Biochemist: Here are the two chains we are discussing.
Target, a DUF4465 domain-containing protein from Rikenellaceae: MRKIVLLLAVVAFVACDNDWVNDVKPRVYIESFEAEFEAGNSGDFEYGYETDEFKFEHFYNEEFGYWGGFVQTKKFDTDAANGLYENQYAVYSASASHGTGALLYYYDSYNEPCDIVIKGDHILTSVRLNLTTYTYASITNEDINTFARAFTDGDYLKVVFTSLKGDKEVGKVECYVVDYRDGKQLMATRWDIFDLTPLGKDYERVRVKIETTDVGEYGANTPLYIALDELSFL
Starting design, a 75-residue minibinder: SKLKEALDDFAAKVAAAEPKDLKKLAKETEKELFEIIKEAKEAGEGVSMQYVKDMLSGQVGKRKEASGLAPFKAN

Predicted starting complex, target first:
């Protein structure tokens, strides 16, 4: 079940002394990823997600059970001892930000990108992000992940959103979901909200990447997952 | 495929290895698999090194749980 909420949104316009903003209260919608799994579906997740407004792309390679892009999940687990690959679909939270479902994104740099496809004239305004249990455990426990190390001063995990029209970048937002730079110790574990208005407007796709400071000889060591909920849009 | 055979071989080596050697074994396997994946990508097969690392971590984690060295719980 997709949730649509009428909000009096002021995120992009509160700091502006703009007469047209004061005369109009924009309607903000929220996607919370509540679709039911169909009869015959199993498990706590399903690949891809699509609404009237968006398509969240995915791929699946049957030979290896290898996937990338977006997955709907209904699994939540705050026991970091379960933060292993076999529990990769669990969000590090007691629940979804709203309802029972959330979206996961796994960053794959080898295949065609899995984007958020914008159907029509919608503008993304904000999103709540949360670490997955697997990623959380890998950055907080020195010995749980074979390749990843625990994060220390200067480390980060960031989700990069790039809005595109054709091949052209329209805007970009960097969301630091773990930020240990400059003495900070910030983690997105409480469905933290991130402003997407710098993506601009009039774009057709939003490309997602995940970057980290823990990179070895053979690529990133930190598991490159993030959970999304309450994607707000116009 | 060569990649599947290498991953199966890794699983067998993990089952036989002493727990103290698991991290080293995984890192040695990472190097070998990187070259296999590089060749596979040139031939159009799309499997990333990040995915392979996640799978290898999963195999080591299963082995540590079976030996009582890592806290792994059923979901």
């Amino acid at each position: 079940m997709r949730k649509i909420v009428l909000l009096l949104a002021v995120v992009a316009f509160v700091a502006c002394d703009n007469d047209w903003v004061n005369d109009v209260k924009p309607r903000v919608y929220i996607e919370s990823f509540e679709a039911e799994f169909e009869a015959g579906n199993s498990g706590d997740f399903e690949y891809g997600y699509e609404t009237d407004e968006f398509k969240f792309e995915h791929f699946y390679n049957e030979e290896f059970g290898y996937w990338g892009g977006f997955v709907q999940t209904k699994k939540f687990d705050t026991d970091a001892a379960n933060g292993l690959y076999e529990n990769q679909y669990a969000v590090y939270s007691a629940s979804a930000s709203h309802g029972t479902g959330a979206l996961l994104y796994y960053y794959d740099s080898y295949n065609e990108p899995c984007d958020i496809v914008i159907k029509g004239d919608h503008i993304l305004t904000s999103v709540r992000l949360n670490l997955t249990t697997y990623t959380y455990a890998s950055i907080t426990n020195e010995d749980i992940n074979t390749f990843a190390r625990a994060f220390t001063d200067g480390d980060y995990l960031k989700v990069v959103f790039t809005s595109l029209k054709g091949d052209k970048e329209v805007g970009k937002v960097e969301c630091y979901v773990v930020d240990y730079r400059d003495g900070k110790q910030l983690m997105a574990t409480r469905w933290d909200i991130f402003d997407l208005t710098p993506l601009g407007k009039d774009y057709e796709r939003v490309r997602v990447k995940i970057e980290t400071t823990d990179v070895g000889e053979y690529g990133a060591n930190t598991p490159l997952y993030i959970a999304l909920d309450e994607l707000s849009f116009l | 495929s060569k990649l599947k055979e290498a991953l199966d071989d890794f699983a067998a080596k993990v089952a036989a290895a002493e727990p103290k050697d698991l991290k080293k074994l995984a890192k040695e396997t990472e190097k070998e698999l990187f070259e296999i994946i590089k060749e596979a990508k040139e031939a159009g097969e799309g499997v990333s090194m990040q995915y392979v690392k996640d799978m290898l971590s999963g195999q080591v984690g299963k082995r540590k749980e079976a030996s009582g060295l890592a806290p792994f719980k059923a979901n």
What does the binding site look like?

Structural biologist: It is rich in aromatic residues. On the target, strands supply Tyr66, Tyr106, Tyr107 and Tyr225, a helix supplies Tyr134, and loops add Phe64, Tyr85, Tyr110, Phe147 and Tyr218. Polar groups sit among them, including Glu63, Asp108 and Asn221. The binder lays three helices over this surface. Its Leu3 packs on the target's Phe64, its Phe34 on Tyr218, and its Lys53 reaches the loop at Gly219 to Asn221. Structures and binding outcomes alike are calculated here; no experiment has tested them.

Biochemist: The first step pairs E30D in helix 2 with G58I in helix 3. How does it fare?

Structural biologist: Predicted binding is greatly reduced, so the starting design stays the current lead. Glu30 packs on the target's Phe147 and Tyr218, while Gly58 only grazes Tyr85 and Glu86. With both changes, the model finds no pose it trusts, so there are no new contacts to interpret. Asp is shorter than Glu and may cover the two rings less well, but the bulky Ile58 could equally be at fault.

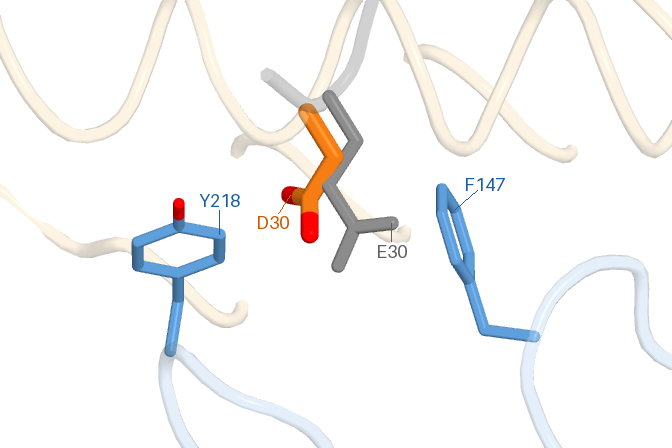
Close-up of E30D, with the old side chain in gray, the new one in orange and the target's Phe147 and Tyr218 in blue. These views use one predicted model apiece and draw its polar contacts as dashes; some don't hold up in repeat predictions, and the text doesn't count them.

Biochemist: Next come K27Y in helix 2 and K53Q in helix 3. What happens?

Structural biologist: The pair underperforms the current lead in silico by a wide margin and is dropped. Lys27 packs on the target's Phe147. Lys53 does more: it packs on Phe147, and its side chain hydrogen-bonds to the backbone of Gly219 and Ala220 and to Asn221. The changed protein has no reliable predicted pose. Gln is shorter than Lys and uncharged, so it probably replaces Lys53 poorly, though K27Y may contribute.

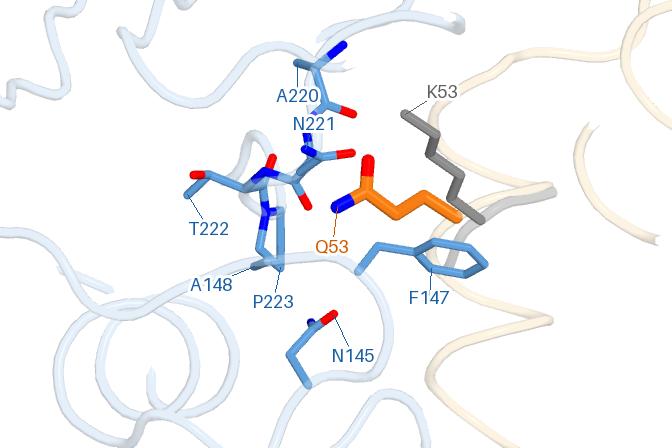
Close-up of K53Q, laid onto the earlier design's pose, with the target's Phe147, Ala220 and Asn221 among the residues drawn.

Biochemist: Position 53 changes again, this time as K53N, together with L3Y in helix 1. Is Asn tolerated?

Structural biologist: Not in this pairing: predicted binding falls sharply, and the starting design remains in place. Leu3 packs on the target's Phe64, and Lys53 has the same contacts as before. Once more the prediction yields no dependable pose. Asn is shorter still than Gln, which fits the idea that this position needs reach, but L3Y clouds the comparison.

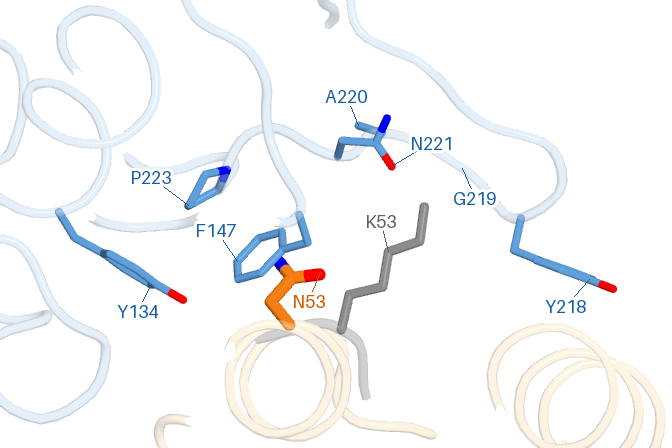
Close-up of K53N, with the target's Phe147, Gly219, Ala220 and Asn221 among the residues drawn.

Biochemist: Now G46I, in the loop before helix 3, with E65R near the end of that helix. What is the result?

Structural biologist: This step outperforms the lead in silico, and both changes are carried forward. Gly46 hardly meets the target, whereas the backbone of Ile46 hydrogen-bonds to Asn61 and Tyr66. Glu65 has no lasting contact, but Arg65 packs on the target's Leu84. Nearby, the binder's Glu45 no longer sits close to the like-charged Glu63. Arg's greater length plausibly helps it reach Leu84, but the two changes' shares cannot be separated.

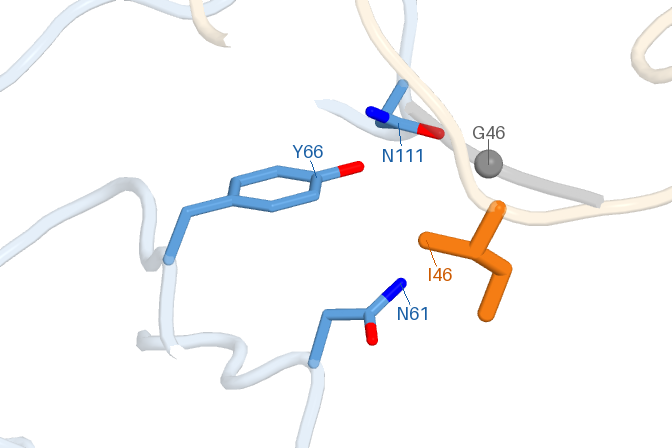
Close-up of G46I, with the target's Asn61, Tyr66 and Asn111 drawn.

Biochemist: The next step puts two acids side by side at the start of helix 3, Q50E and Y51D. What follows?

Structural biologist: A large predicted loss, so the current lead is kept. The Gln50 side chain hydrogen-bonds to the target's Tyr106 and Ser109 and to the backbone of Tyr107 and Ser109, and it packs on Asp108. Tyr51 packs on Phe64 and Tyr66, and its side chain hydrogen-bonds to the backbone of Phe64. No trustworthy pose emerges for the pair. A likely problem is negative charge at position 50, beside Asp108, but Asp51 also gives up an aromatic ring.

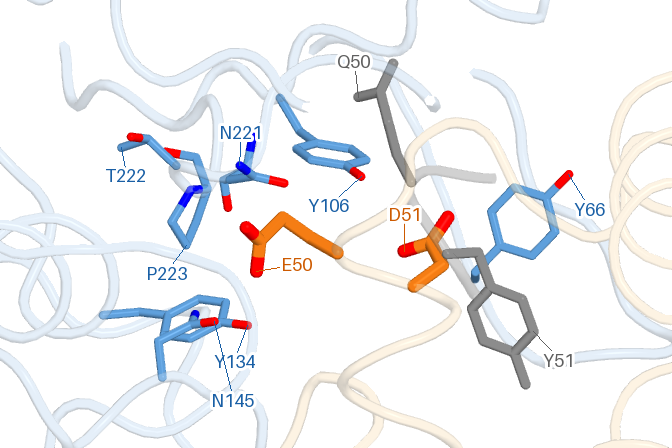
Close-up of Q50E and Y51D, laid onto the earlier design's pose, with the target's Tyr66 and Tyr106 among the residues drawn.

Biochemist: Then K41H in helix 2 and D54I in helix 3. Does a greasy residue suit position 54, with so many tyrosines nearby?

Structural biologist: Predicted binding is reduced, though less drastically than in the previous step, and neither change is kept. Asp54 packs on the target's Tyr85 and Tyr134 and hydrogen-bonds to Tyr106 and Tyr134. Ile54 packs on those three rings and Tyr225, but the hydrogen bonds are gone. His41 merely brushes Tyr110, where Lys41 had hydrogen bonds to the Tyr110 backbone and to Asn111. Losing polar contacts probably outweighs the extra packing, with both positions implicated.

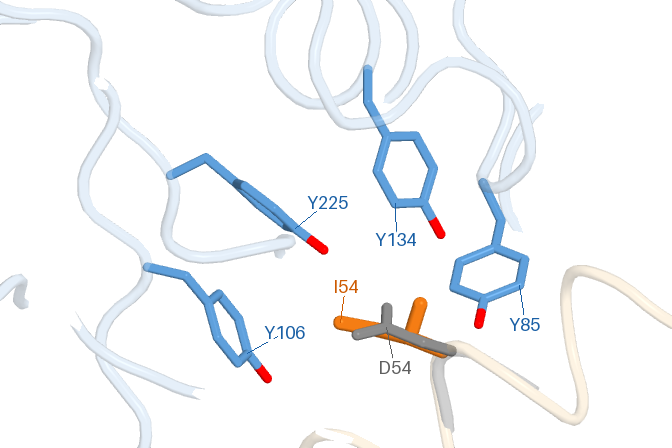
Close-up of D54I, with the target's Tyr85, Tyr106, Tyr134 and Tyr225 drawn.

Biochemist: The following step makes L7D in helix 1 and Q50M in helix 3. How does that pair do?

Structural biologist: Much worse by prediction, so the lead does not move. Leu7 packs on the target's Phe64; Asp7 makes no stable contact. Met50 packs on Tyr106, Ala220 and Leu224, and its backbone hydrogen-bonds to Tyr106, but the side-chain hydrogen bonds of Gln50 are lost. Met cannot replace that polar network, while Asp is a poor partner for Phe64; either could drive the drop.

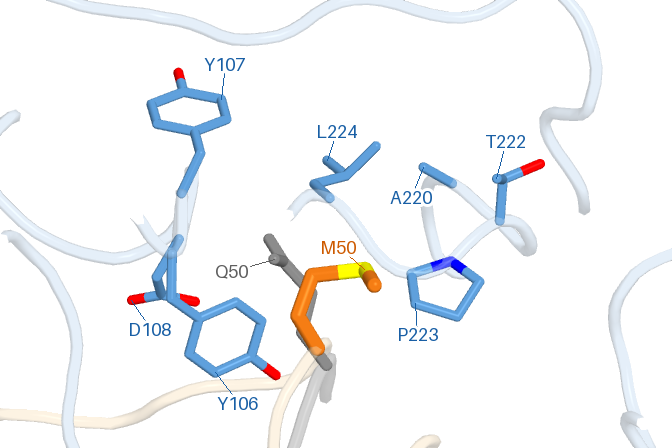
Close-up of Q50M, with the target's Tyr106, Tyr107, Asp108, Ala220 and Leu224 among the residues drawn.

Biochemist: What about V47H in the loop, combined with G58N in helix 3?

Structural biologist: It falls far below the current lead in silico and is set aside. The backbone of Val47 hydrogen-bonds to the target's Tyr66 and Asn111. His47 keeps the Tyr66 bond and packs on Phe64, but loses Asn111, and neighboring Ile46 loses its backbone bond to Asn61. Asn58 packs on Tyr85 and Glu86, which Gly58 scarcely met. Weaker anchoring of the loop may matter, though these modest shifts do not fully explain so large a drop.

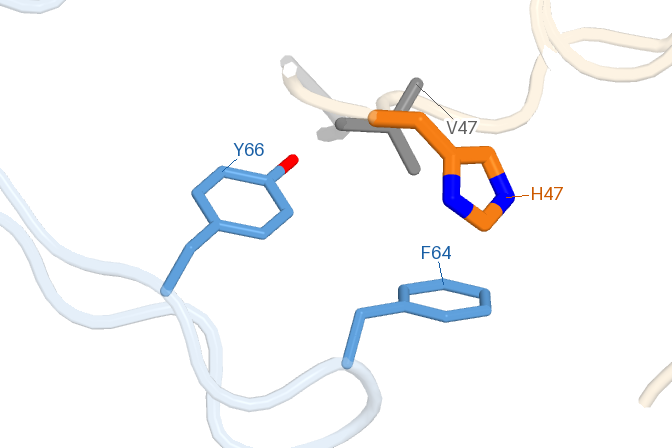
Close-up of V47H, with the target's Phe64 and Tyr66 drawn.

Biochemist: Two conservative-looking changes come next: A26T in helix 2 and K62R in helix 3. Are they harmless?

Structural biologist: No, predicted binding drops heavily and the lead is retained. Yet Thr26 packs on the target's Thr146 and Phe147, where Ala26 made only slight contact. Arg62 preserves both the packing and the salt bridge that Lys62 has with Glu86. The contacts therefore do not account for the result.

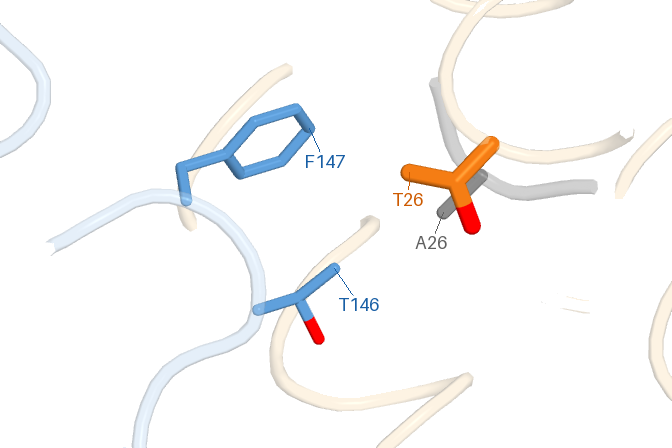
Close-up of A26T, with the target's Thr146 and Phe147 drawn.

Biochemist: Now S48L, in the loop, and Q50R, in helix 3. What do larger side chains do here?

Structural biologist: The pair is predicted to bind far less well, and the lead stands. Ser48 packs on the target's Tyr66 and hydrogen-bonds to Asp108; Leu48 keeps only the packing. Arg50 packs on and hydrogen-bonds to Tyr106, but gives up the other partners of Gln50. Leu's inability to hydrogen-bond to Asp108 is a plausible cost, alongside the loss at position 50.

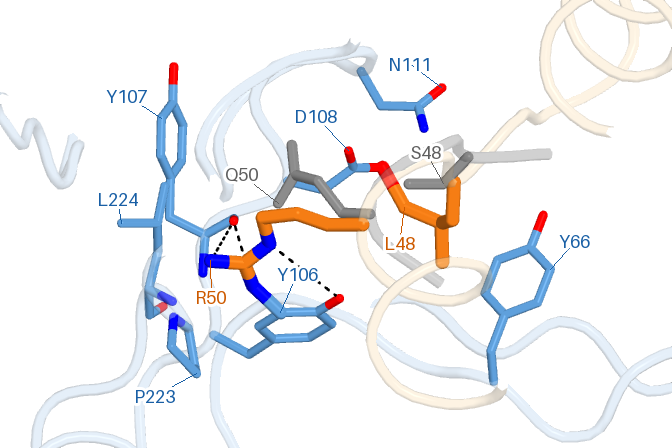
Close-up of S48L and Q50R, with the target's Tyr66, Tyr106, Tyr107 and Asp108 among the residues drawn.

Biochemist: Positions 54 and 58 in helix 3 return together, as D54Q and G58H. Where does this land?

Structural biologist: Predicted binding is improved, and the pair joins the current lead. Gln54 packs on the target's Tyr85 and hydrogen-bonds to Tyr106, Tyr134 and Tyr225, adding a partner that Asp54 lacked. His58 packs on Tyr85 and Glu86 and hydrogen-bonds to Glu86. Some contacts at Tyr110 and Asn61 disappear elsewhere. Gln's longer polar side chain seems suited to this tyrosine cluster, but His58 may share the benefit.

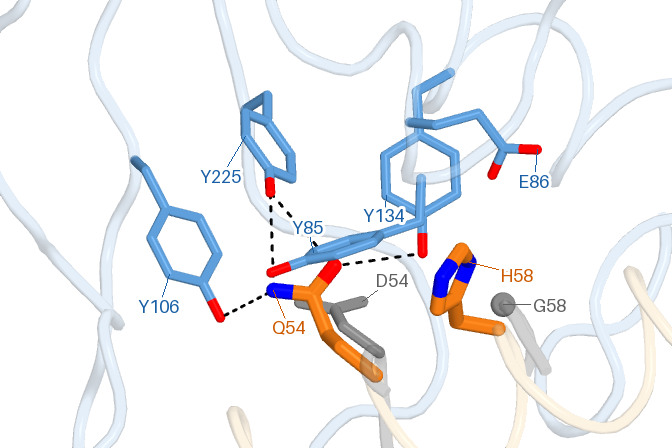
Close-up of D54Q and G58H, with the target's Tyr85, Glu86, Tyr106, Tyr134 and Tyr225 drawn.

Biochemist: Helix 2 then takes two acids, F34E and K41E. Can it carry them?

Structural biologist: The prediction says no, by a large margin, and both are discarded. Phe34 packs on the target's Tyr218, while Lys41 in this lead only skims Tyr110. The altered design gives no pose worth reading. Swapping an aromatic ring for a charged side chain against Tyr218 is the likelier cost, but K41E is not excluded.

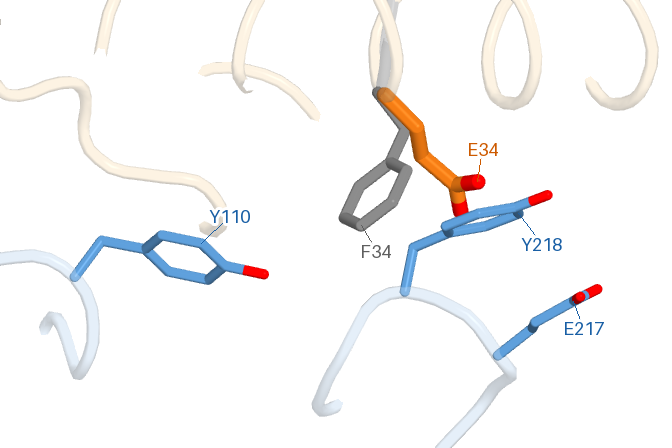
Close-up of F34E, laid onto the earlier design's pose, with the target's Tyr110, Glu217 and Tyr218 drawn.

Biochemist: E30D reappears, now with S48N in the loop. Does it fare differently in this company?

Structural biologist: It is again far worse in silico, leaving the lead intact. Glu30 still packs on the target's Phe147 and Tyr218, and Ser48 on Tyr66, with a hydrogen bond to Asp108. The model cannot place the variant with confidence. Asn is polar but larger than Ser, so the spot may favor a small side chain; E30D is an equally open suspect.

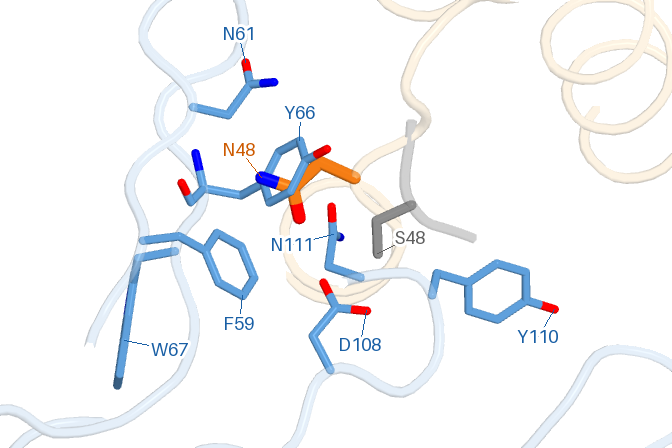
Close-up of S48N, laid onto the earlier design's pose, with the target's Tyr66 and Asp108 among the residues drawn.

Biochemist: Next is I37V in helix 2 with G61Q in helix 3. Neither original residue has a lasting contact. Do the replacements matter?

Structural biologist: Yes, the step outperforms the lead in silico, and both changes are adopted. Val37 packs on the target's Tyr110. The Gln61 side chain hydrogen-bonds to the backbone of Asp143 and Ile144 and packs on Ile144. Gly has no side chain to offer there, so Gln61 plausibly helps, but the gain belongs to the pair.

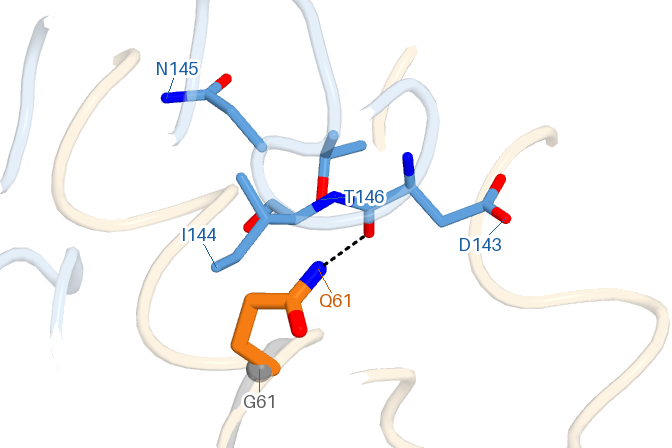
Close-up of G61Q, with the target's Asp143, Ile144, Asn145 and Thr146 drawn.

Biochemist: And P19L with F34Y, both in helix 2?

Structural biologist: Predicted binding is essentially unchanged, so the lead stays as it is. Position 19 touches nothing on the target before or after. Tyr34 packs on the target's Tyr218 just as Phe34 does, which suggests that an aromatic ring is what counts there.

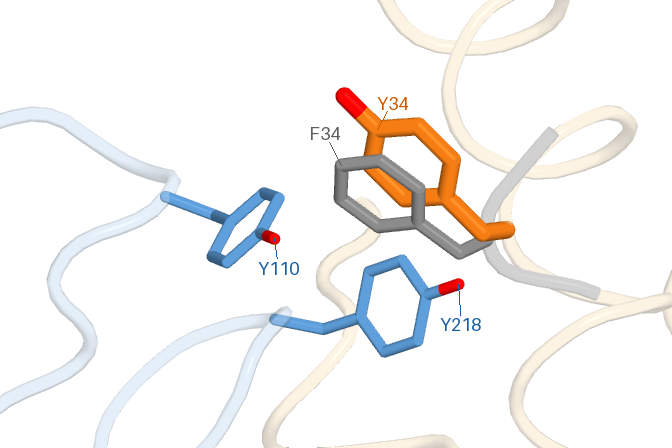
Close-up of F34Y, with the target's Tyr110 and Tyr218 drawn.

Biochemist: What if A26Q in helix 2 is joined by Q61V in helix 3?

Structural biologist: The result is about level with the lead, and the changes are not carried forward. Gln26 hydrogen-bonds to the side chain and backbone of the target's Thr146 and packs on Phe147. Val61 loses the hydrogen bonds of Gln61 and just grazes Leu84, Ile144 and Thr146. New polar contacts at 26 may offset those lost at 61.

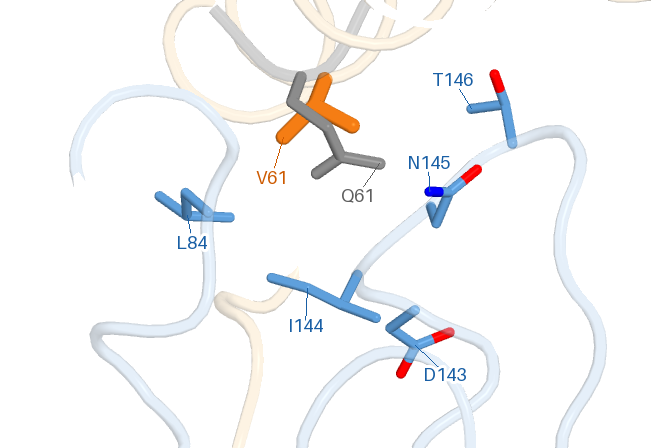
Close-up of Q61V, with the target's Leu84, Asp143, Ile144, Asn145 and Thr146 drawn.

Biochemist: F34E is tried again, beside M49E in helix 3. What is predicted?

Structural biologist: Binding is predicted to be far weaker, and the lead holds. Phe34 packs on the target's Tyr218 and Met49 on Tyr110; the double variant has no credible pose. Placing charge where both side chains pack on rings is a reasonable explanation, without showing which change costs more.

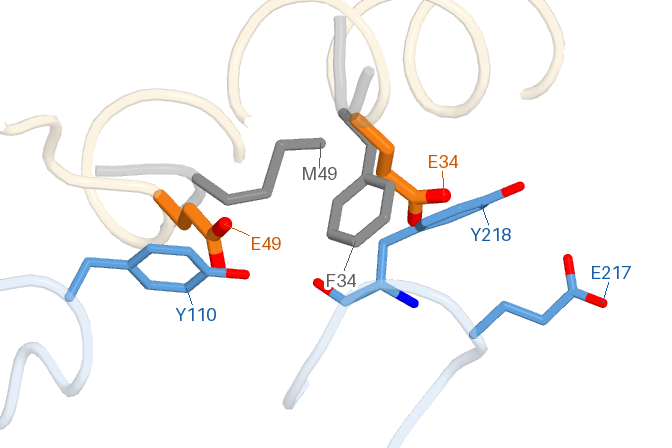
Close-up of F34E and M49E, laid onto the earlier design's pose, with the target's Tyr110, Glu217 and Tyr218 drawn.

Biochemist: Which design stands at the end?

Structural biologist: The one carrying G46I, E65R, D54Q, G58H, I37V and G61Q. It is predicted to bind far better than the starting design, with a confidently modelled interface.
Best design: SKLKEALDDFAAKVAAAEPKDLKKLAKETEKELFEIVKEAKEAGEIVSMQYVKQMLSHQVQKRKRASGLAPFKAN

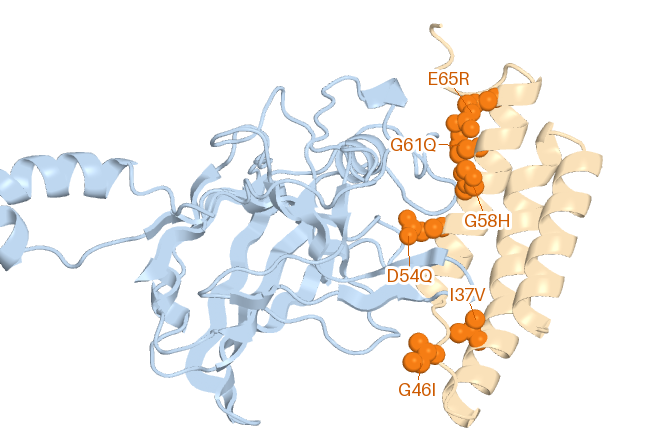
The whole complex, with the target in pale blue, the binder in pale orange and the side chains that differ from the start as orange spheres.

Biochemist: So what does this target want from a binder?

Structural biologist: The predictions favor greasy side chains at 3 and 7 against the target's Phe64, and an aromatic one at 34 against Tyr218, where Tyr does about as well as Phe. Lys53 should keep its length and charge for the Phe147 and Gly219 to Asn221 region. Gln50 looks hard to replace: acidic, greasy and basic substitutes all accompany large losses. Position 54 favors a polar side chain, with Gln in the best design, and Ser48 is best left small and polar. Tyr51 is worth keeping for Phe64 and Tyr66.

At the edges, Ile46, His58, Gln61 and Arg65 came in with improvements, but always in pairs, and Val61 held level when Gln26 accompanied it. Avoid acids at 34 and 49, and be wary of shortening Glu30. Since every step changed two residues, these are leanings to test one at a time, not settled rules.